# Antibody Fv design against a bacterial DUF2188 domain-containing protein

Target sequence: MVSDAVELFVLRNGDRWTVMSDGIVRGRFDYKIDAEEAAIRMAKGARAKGRPSGVMSPDGGSQMRQVWPN

Starting Fv, numbered sequentially along each chain: VH: QVQLQESGPGLVKPSETLSLTCAVSGYSISRMLFAGWIRQPPGKGLEWIGSILLTGSTYYNPSLKSRVTISVDTSKNQFSLKLSSVTAADTAVYYCAGQYLDQPFVINWGQGTLVTVSS VL: QSVLTQPPSVSAAPGQKVTISCSGSSSNIGRFVISWYQQLPGTAPKLLIYDNNKRPSGIPDRFSGSKSGTSATLGITGLQTGDEADYYCGTLNLIVPGVFGGGTKLEIK

Predicted structure:
Amino acid sequence: MVSDAVELFVLRNGDRWTVMSDGIVRGRFDYKIDAEEAAIRMAKGARAKGRPSGVMSPDGGSQMRQVWPN
Amino acid sequence: QVQLQESGPGLVKPSETLSLTCAVSGYSISRMLFAGWIRQPPGKGLEWIGSILLTGSTYYNPSLKSRVTISVDTSKNQFSLKLSSVTAADTAVYYCAGQYLDQPFVINWGQGTLVTVSS
Amino acid sequence: QSVLTQPPSVSAAPGQKVTISCSGSSSNIGRFVISWYQQLPGTAPKLLIYDNNKRPSGIPDRFSGSKSGTSATLGITGLQTGDEADYYCGTLNLIVPGVFGGGTKLEIK
């Protein structure tokens, strides 16, 4: 493994939202904001265990941005 | 419509570097989550080579890792594959693949290009 | 080394149905969502099923997918001669390296 960073992605999946890291679905949500909250909790949990982490989420356009840390 | 198209030499000599480019049209490569390469030897199955994410993270097939470089040129809206020290075992159809943010679970494939490694 | 196992071939008559299996392990099918691809002769693979059981736009509902434990299945009903192709399961997804099954040749007799 070349990085121990945890990269969490909030991704649209049809009419729902999916949190994904390392190719694994971590959660499925009806709303983007709930997915973002869950992803941020996971990222904070990773940092508590000493791993760098962040959350990427789309900004309403077709562009991903880091929403945590902000 | 968004399209991916491979280009590069169809014939490469053993020990040389295989170099391919994937041109993306109809979409900015800077908005792609995933850009990567898959290959298929004639008559055989699909083999993932590697990928690069918009975060800059790269993932390479462990069996190829020491020989593979994937890079992105956003000014040309292209990404590329270099595979060094090729042998006849590297003869395959090479596909580029990408994933767009508006349909993030749909993987789009190029048409494929045959590269033959022969002296 | 992760291996996804598919039957080498299946066959059926037009109008019939088939299933194509993809067997793996807890380290691949058990962890990752599964996609299915159709490869017509001389063409690039085309996505049929993603996220285990979802169809992209333009894929008719006679194609279906499922996953249970360490196994995944592609179902095709109302077989047409144009369905003659190779079919691959795979864990290739958004973020990390994937693996493909060996492929299944579907013959329409």

All structures and binding effects here come from computation, with no experimental measurement.

## CDR-L3 and CDR-H3 at the target's loops

VL Asn93Asp/Ile95Thr is predicted to be strongly deleterious. Both original CDR-L3 residues pack on target Gly23, and VL Asn93 also hydrogen-bonds to its backbone. The variant has no reliable pose. Aspartate lacks the amide hydrogen-bond donor and brings negative charge near target Asp22, while threonine offers less nonpolar surface, so either mutation could be responsible.

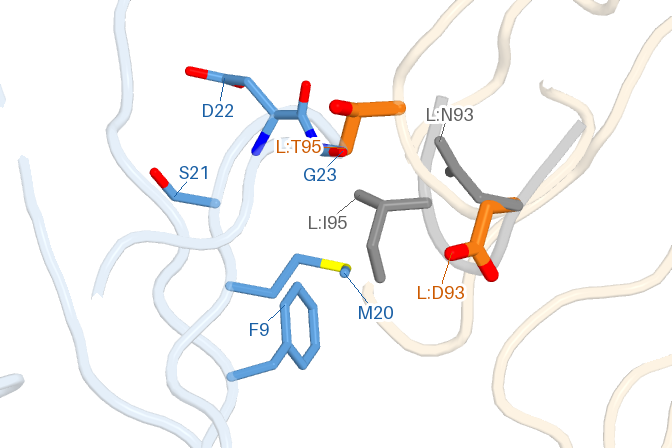
VL Asn93Asp/Ile95Thr is overlaid on the earlier pose near target Asp22 and Gly23, with old side chains gray, new ones orange and target residues blue. In every panel, a dashed line is a polar contact in that particular model; the discussion ignores those that don't recur across predictions.

VH Leu101Val outperforms the starting design in silico and becomes the parent sequence. In CDR-H3, leucine touches target Ser62, Gln63 and Met64, whereas valine touches only Ser62 and Met64. The shorter, beta-branched side chain may fit more easily against this stretch.

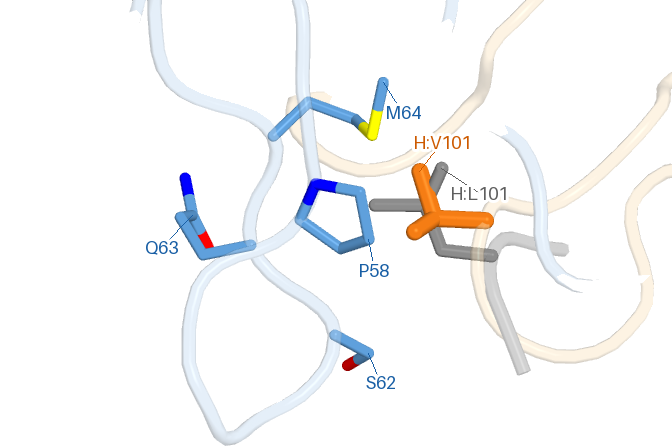
VH Leu101Val is shown with target Pro58, Ser62, Gln63 and Met64.

## CDR-H2 and the light-chain contacts

VH Thr55Asn/VL Asp51Glu is expected to be a much weaker binder. In the parent sequence, VH Thr55 hydrogen-bonds to target Glu7 and packs on Phe9, while VL Asp51 pairs with target Asn13 and Arg28. Both replacements preserve polarity but alter reach, which may misalign these interactions. No dependable pose emerges to distinguish their effects.

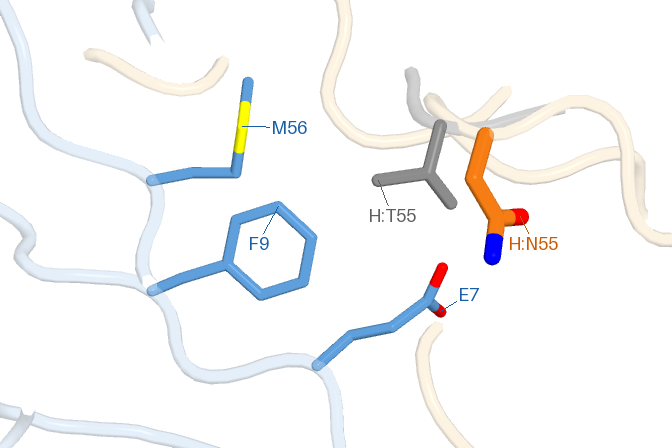
VH Thr55Asn is overlaid on the earlier pose beside target Glu7, Phe9 and Met56.

VL Arg31Asp/Leu92Val/Asn93Asp underperforms badly in silico. The original residues rest on target Ile24, Met20 and Gly23, respectively, and the variant cannot be placed with confidence. Shortening two packing side chains and adding negative charge near target Asp22 are both plausible causes.

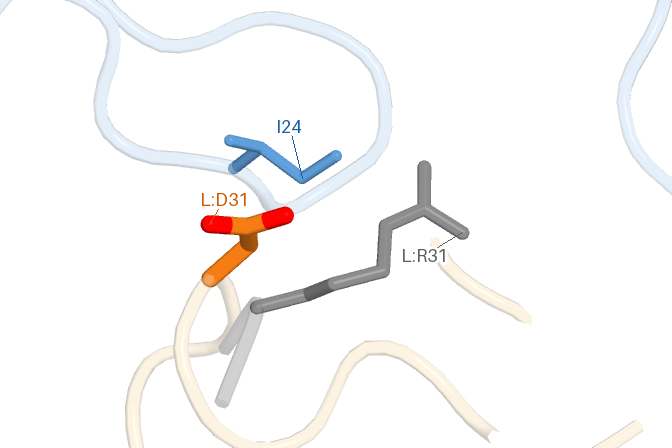
VL Arg31Asp is shown beside target Ile24.

## The heavy chain across the target's strands

VH Leu53Ser/Gln103Asn/Phe105Leu is predicted to be beneficial and is carried forward. VH Ser53 gives up leucine's contact with target Phe9, and VH Asn103 only grazes Arg12. VH Leu105 keeps target Asn13 but loses phenylalanine's packing on Leu11, Thr18 and Met20.

Neighbors fill in: VH Leu54 reaches target Phe9, VH Val101 reaches Leu11, and VH Pro104 reaches Asn13, although VL Asp51 loses its bond to Asn13. Smaller side chains may let the loops settle differently, but no single mutation can be credited.

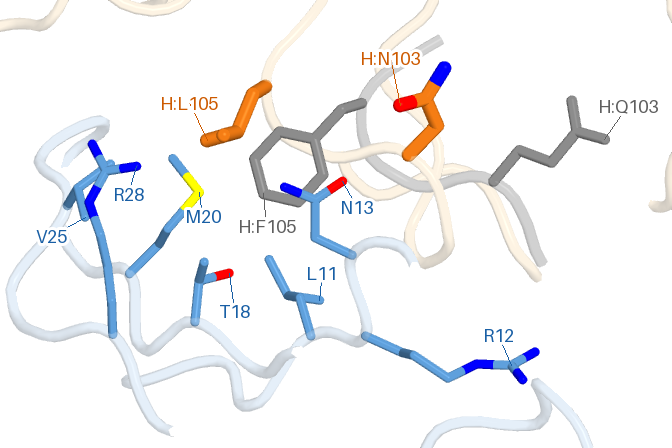
VH Gln103Asn/Phe105Leu is shown with target Leu11, Arg12, Asn13, Thr18 and Met20.

VH Arg31Gly/Leu33Phe is expected to be a stronger binder and becomes the parent sequence. In CDR-H1, glycine removes most of the contact with target Ser62, while phenylalanine covers Phe9 and Leu11 as leucine did. VH Phe34 now also packs on target Phe9, and VH Ser53 and Tyr59 gain hydrogen bonds to Glu7. An aromatic ring plausibly suits this nonpolar patch and helps position the adjacent loop.

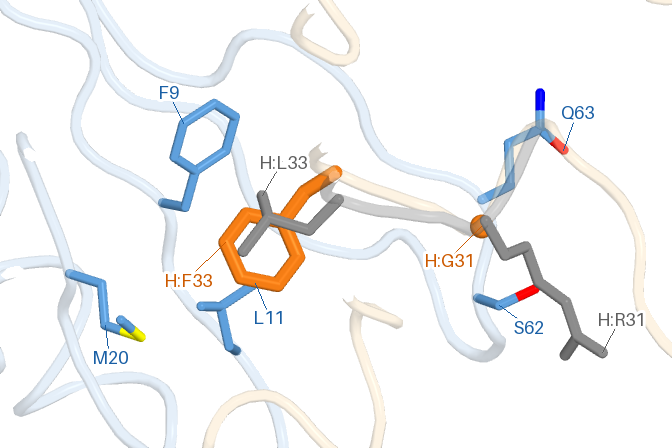
VH Arg31Gly/Leu33Phe is shown with target Phe9, Leu11 and Ser62.

The double reversion VH Val101Leu/Leu105Phe is predicted to be very harmful. By now VH Val101 packs on target Leu11 and shares a backbone hydrogen bond with Arg12. Leucine loses both and returns to Gln63. VH Phe105 regains target Leu11, Asn13 and Thr18, but the bond from VH Ser53 to Glu7 disappears. The bulkier pair may keep CDR-H3 from lying close to the strand.

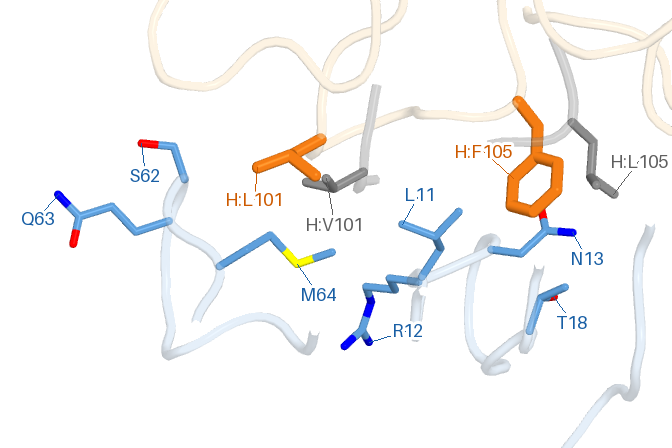
VH Val101Leu/Leu105Phe is shown with target Leu11, Arg12, Asn13 and Ser62 to Met64.

VH Thr55Pro/VL Val96Lys outperforms the parent sequence in silico and replaces it. Proline gives up threonine's hydrogen bond to target Glu7 but packs on Glu7, Phe9 and Met56. VH Leu54 gains target Met56, and VH Ser30 gains Gln63 and a backbone hydrogen bond with Met64. Neither residue at VL 96 touches the target consistently. Proline may stabilize the CDR-H2 turn, though a longer-range effect of the lysine cannot be excluded.

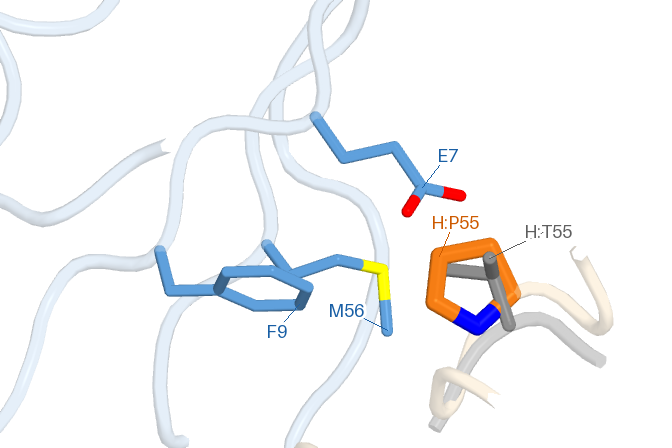
VH Thr55Pro is shown with target Glu7, Phe9 and Met56.

VH Phe33Leu/Val101Tyr is predicted to be highly deleterious. VH Leu33 still touches target Phe9 and Leu11. VH Tyr101 finds a hydrogen bond to the target's Gly61 backbone but loses valine's contacts with Leu11 and Arg12. The bonds from VH Ser30 to target Met64 and VH Asp102 to Ser62 also go. Tyrosine may be too large here, but its effect is not separated from the leucine's.

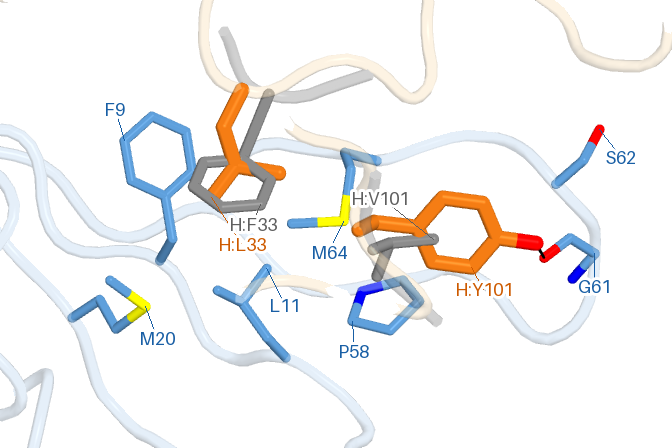
VH Phe33Leu/Val101Tyr is shown with target Phe9, Leu11, Gly61, Ser62 and Met64.

## Around target Glu7 and Arg12

With VH Pro55His/VL Asn93Asp, the Fv is expected to be a far weaker binder. Histidine replaces the compact ring lying on target Glu7, Phe9 and Met56, while VL Asn93 only brushes Asp22 and Gly23. The model finds no convincing pose, as with every variant carrying VL Asn93Asp. Repulsion from target Asp22 would fit that pattern, although the mutation is never tested alone.

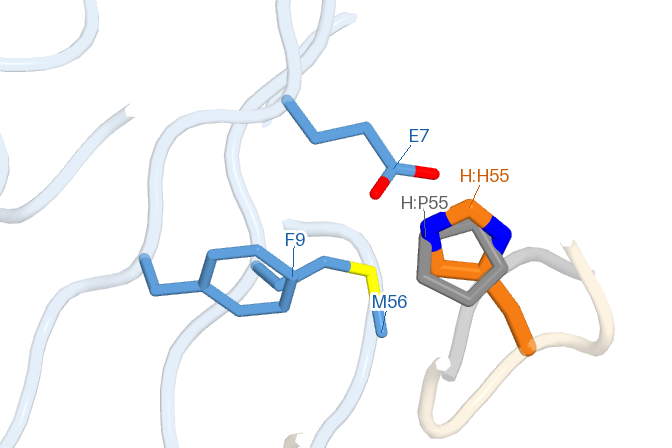
VH Pro55His is shown with target Glu7, Phe9 and Met56.

VH Asp102Glu/VL Ile95Leu is predicted to be harmful. VH Asp102 forms a salt bridge with target Arg12 and a hydrogen bond to Ser62, whereas glutamate merely packs on Ser62. VL Leu95 touches target Asp22 just as isoleucine does. The likelier cause is glutamate's extra methylene, which may carry the carboxylate past its partners.

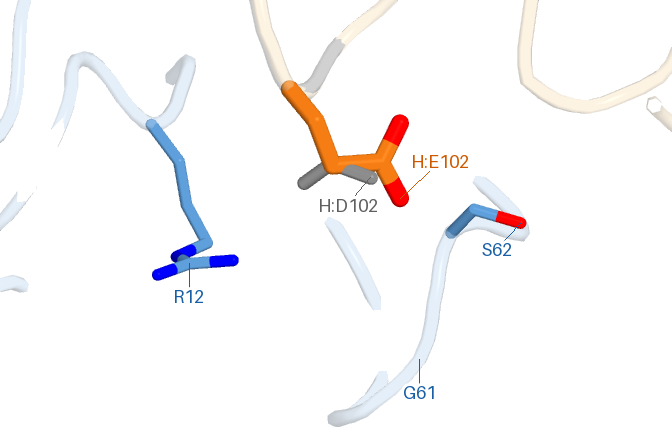
VH Asp102Glu is shown with target Arg12, Gly61 and Ser62.

VH Asn103Glu is predicted to be neutral and is not adopted. Both side chains only skim target Arg12, so the added charge yields no salt bridge. Contacts from VH Ser30 to target Gln63 and VH Leu105 to Met20 drop out, suggesting that neither is essential.

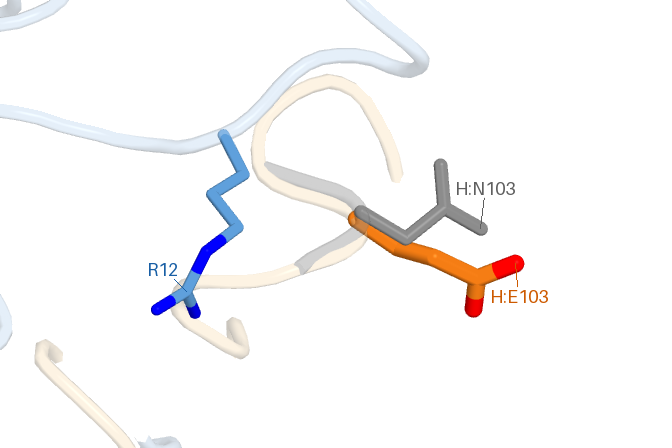
VH Asn103Glu is shown beside target Arg12.

## CDR-H1 and CDR-H2 from target Phe9 to Met64

VH Phe33Leu on its own underperforms by a wide margin in silico. Leucine still reaches target Phe9 and Leu11, but VH Ser30 loses its backbone bond with Met64 and VH Pro55 loses Met56. This variant isolates the value of phenylalanine in the parent sequence, where the ring may support the placement of both loops.

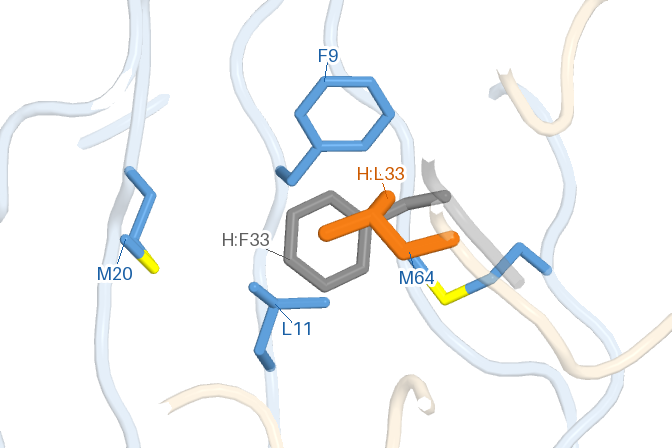
VH Phe33Leu is shown with target Phe9, Leu11, Met20 and Met64.

VH Pro55Leu/VL Leu92Pro is expected to be a weaker binder. VH Leu55 keeps target Glu7 and Met56 but loses Phe9, and VL Pro92 gives up leucine's packing on Met20. VH Leu54 also leaves target Met56, and VH Ser30 leaves Gln63 and Met64. Reduced nonpolar packing by either chain could explain the result.

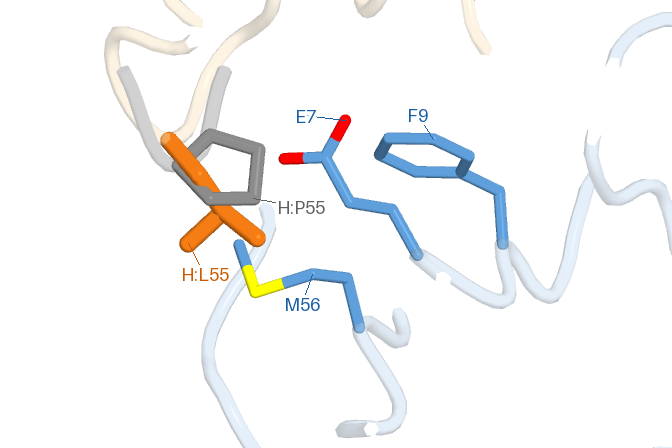
VH Pro55Leu is shown with target Glu7, Phe9 and Met56.

VH Tyr27Phe is predicted to be harmless but brings no gain, so tyrosine stays. Removing the hydroxyl ends a contact with target Ser62, which appears to contribute little.

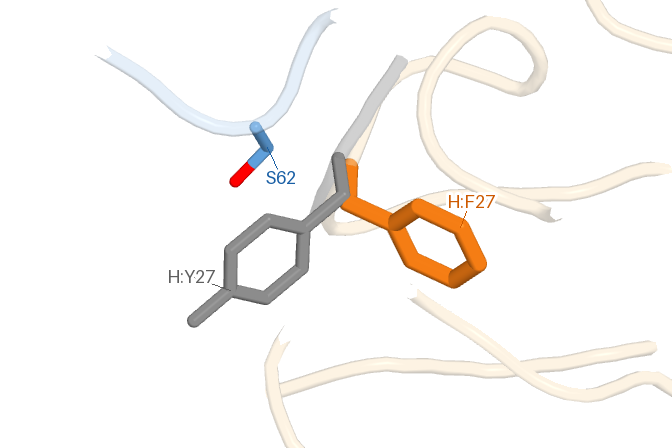
VH Tyr27Phe is shown beside target Ser62.

For VH Leu54Pro, the predicted effect is severely deleterious. Leucine packs on target Met56 and Met64, which proline hardly reaches. VH Ser53 and Pro55 lose their contacts with target Glu7, and VH Ser30 loses its bond to Met64. A second consecutive proline probably distorts the turn as well as removing a hydrophobic anchor.

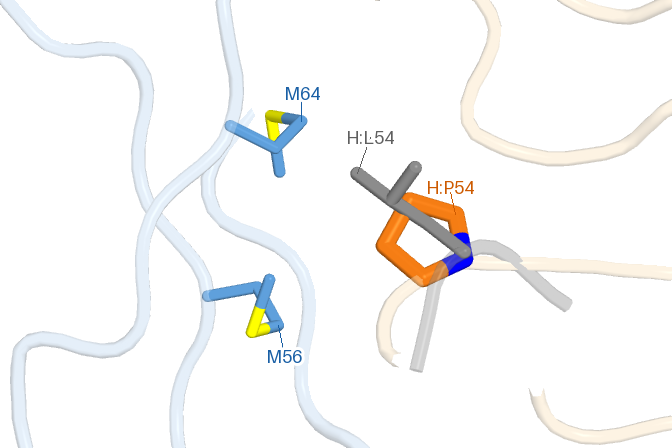
VH Leu54Pro is shown with target Met56 and Met64.

VH Phe33Val underperforms the parent sequence in silico. Valine keeps target Phe9 but loses Leu11, and the backbone bond from VH Ser30 to Met64 again disappears. Both aliphatic replacements thus fall short of the ring. The contacts do not explain why valine costs less than leucine.

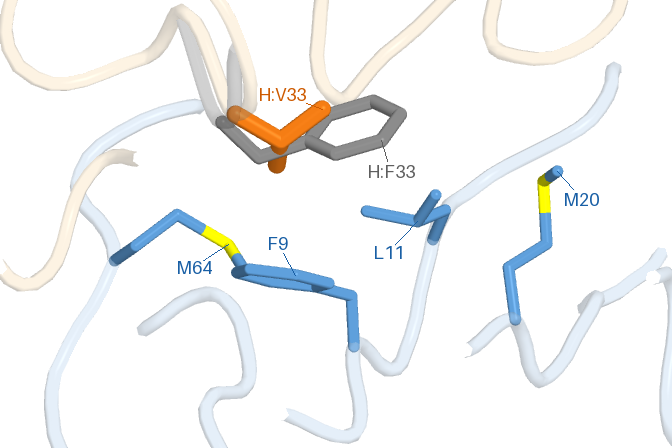
VH Phe33Val is shown with target Phe9, Leu11, Met20 and Met64.

## The resulting interface

The best design carries VH Arg31Gly/Leu33Phe/Leu53Ser/Thr55Pro/Leu101Val/Gln103Asn/Phe105Leu and VL Val96Lys. It has a confidently modelled interface and is predicted to bind far better than the starting Fv.

Final sequence: VH: QVQLQESGPGLVKPSETLSLTCAVSGYSISGMFFAGWIRQPPGKGLEWIGSISLPGSTYYNPSLKSRVTISVDTSKNQFSLKLSSVTAADTAVYYCAGQYVDNPLVINWGQGTLVTVSS VL: QSVLTQPPSVSAAPGQKVTISCSGSSSNIGRFVISWYQQLPGTAPKLLIYDNNKRPSGIPDRFSGSKSGTSATLGITGLQTGDEADYYCGTLNLIKPGVFGGGTKLEIK

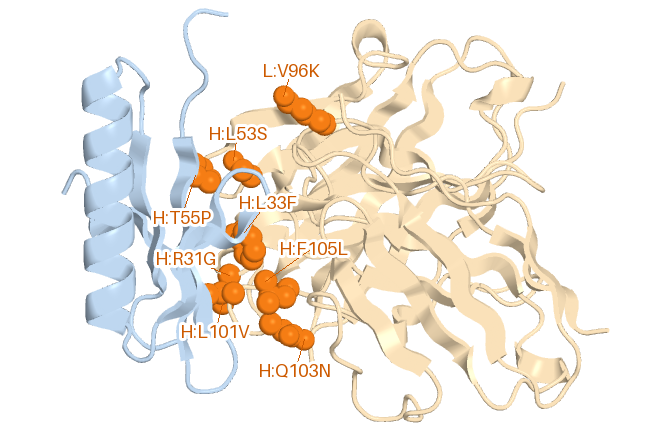
The final complex shows the target in pale blue, the Fv in pale orange and side chains that differ from the start as orange spheres.

The predictions favor close nonpolar packing on target Phe9, Leu11, Met56 and Met64. The best-supported choices are aromatic phenylalanine at VH 33, leucine at VH 54 and compact valine at VH 101, which allows a backbone bond to target Arg12. Proline at VH 55 and leucine at VH 105 are also favored, though tested only alongside other mutations.

Around this core, the preferred model has hydroxyls at VH 53, 57 and 59 for target Glu7, and short acidic side chains at VH 102 and VL 51 for target Arg12 and Arg28. VL Phe32 and Leu92 cover target Ile24 and Met20. VH 27 and 103 tolerate the changes tried.

The predictions argue against proline at VH 54, aliphatic replacements at VH 33 and bulkier residues at VH 101. Less certainly, they also disfavor lengthening either aspartate or placing negative charge at VL 93, beside target Asp22.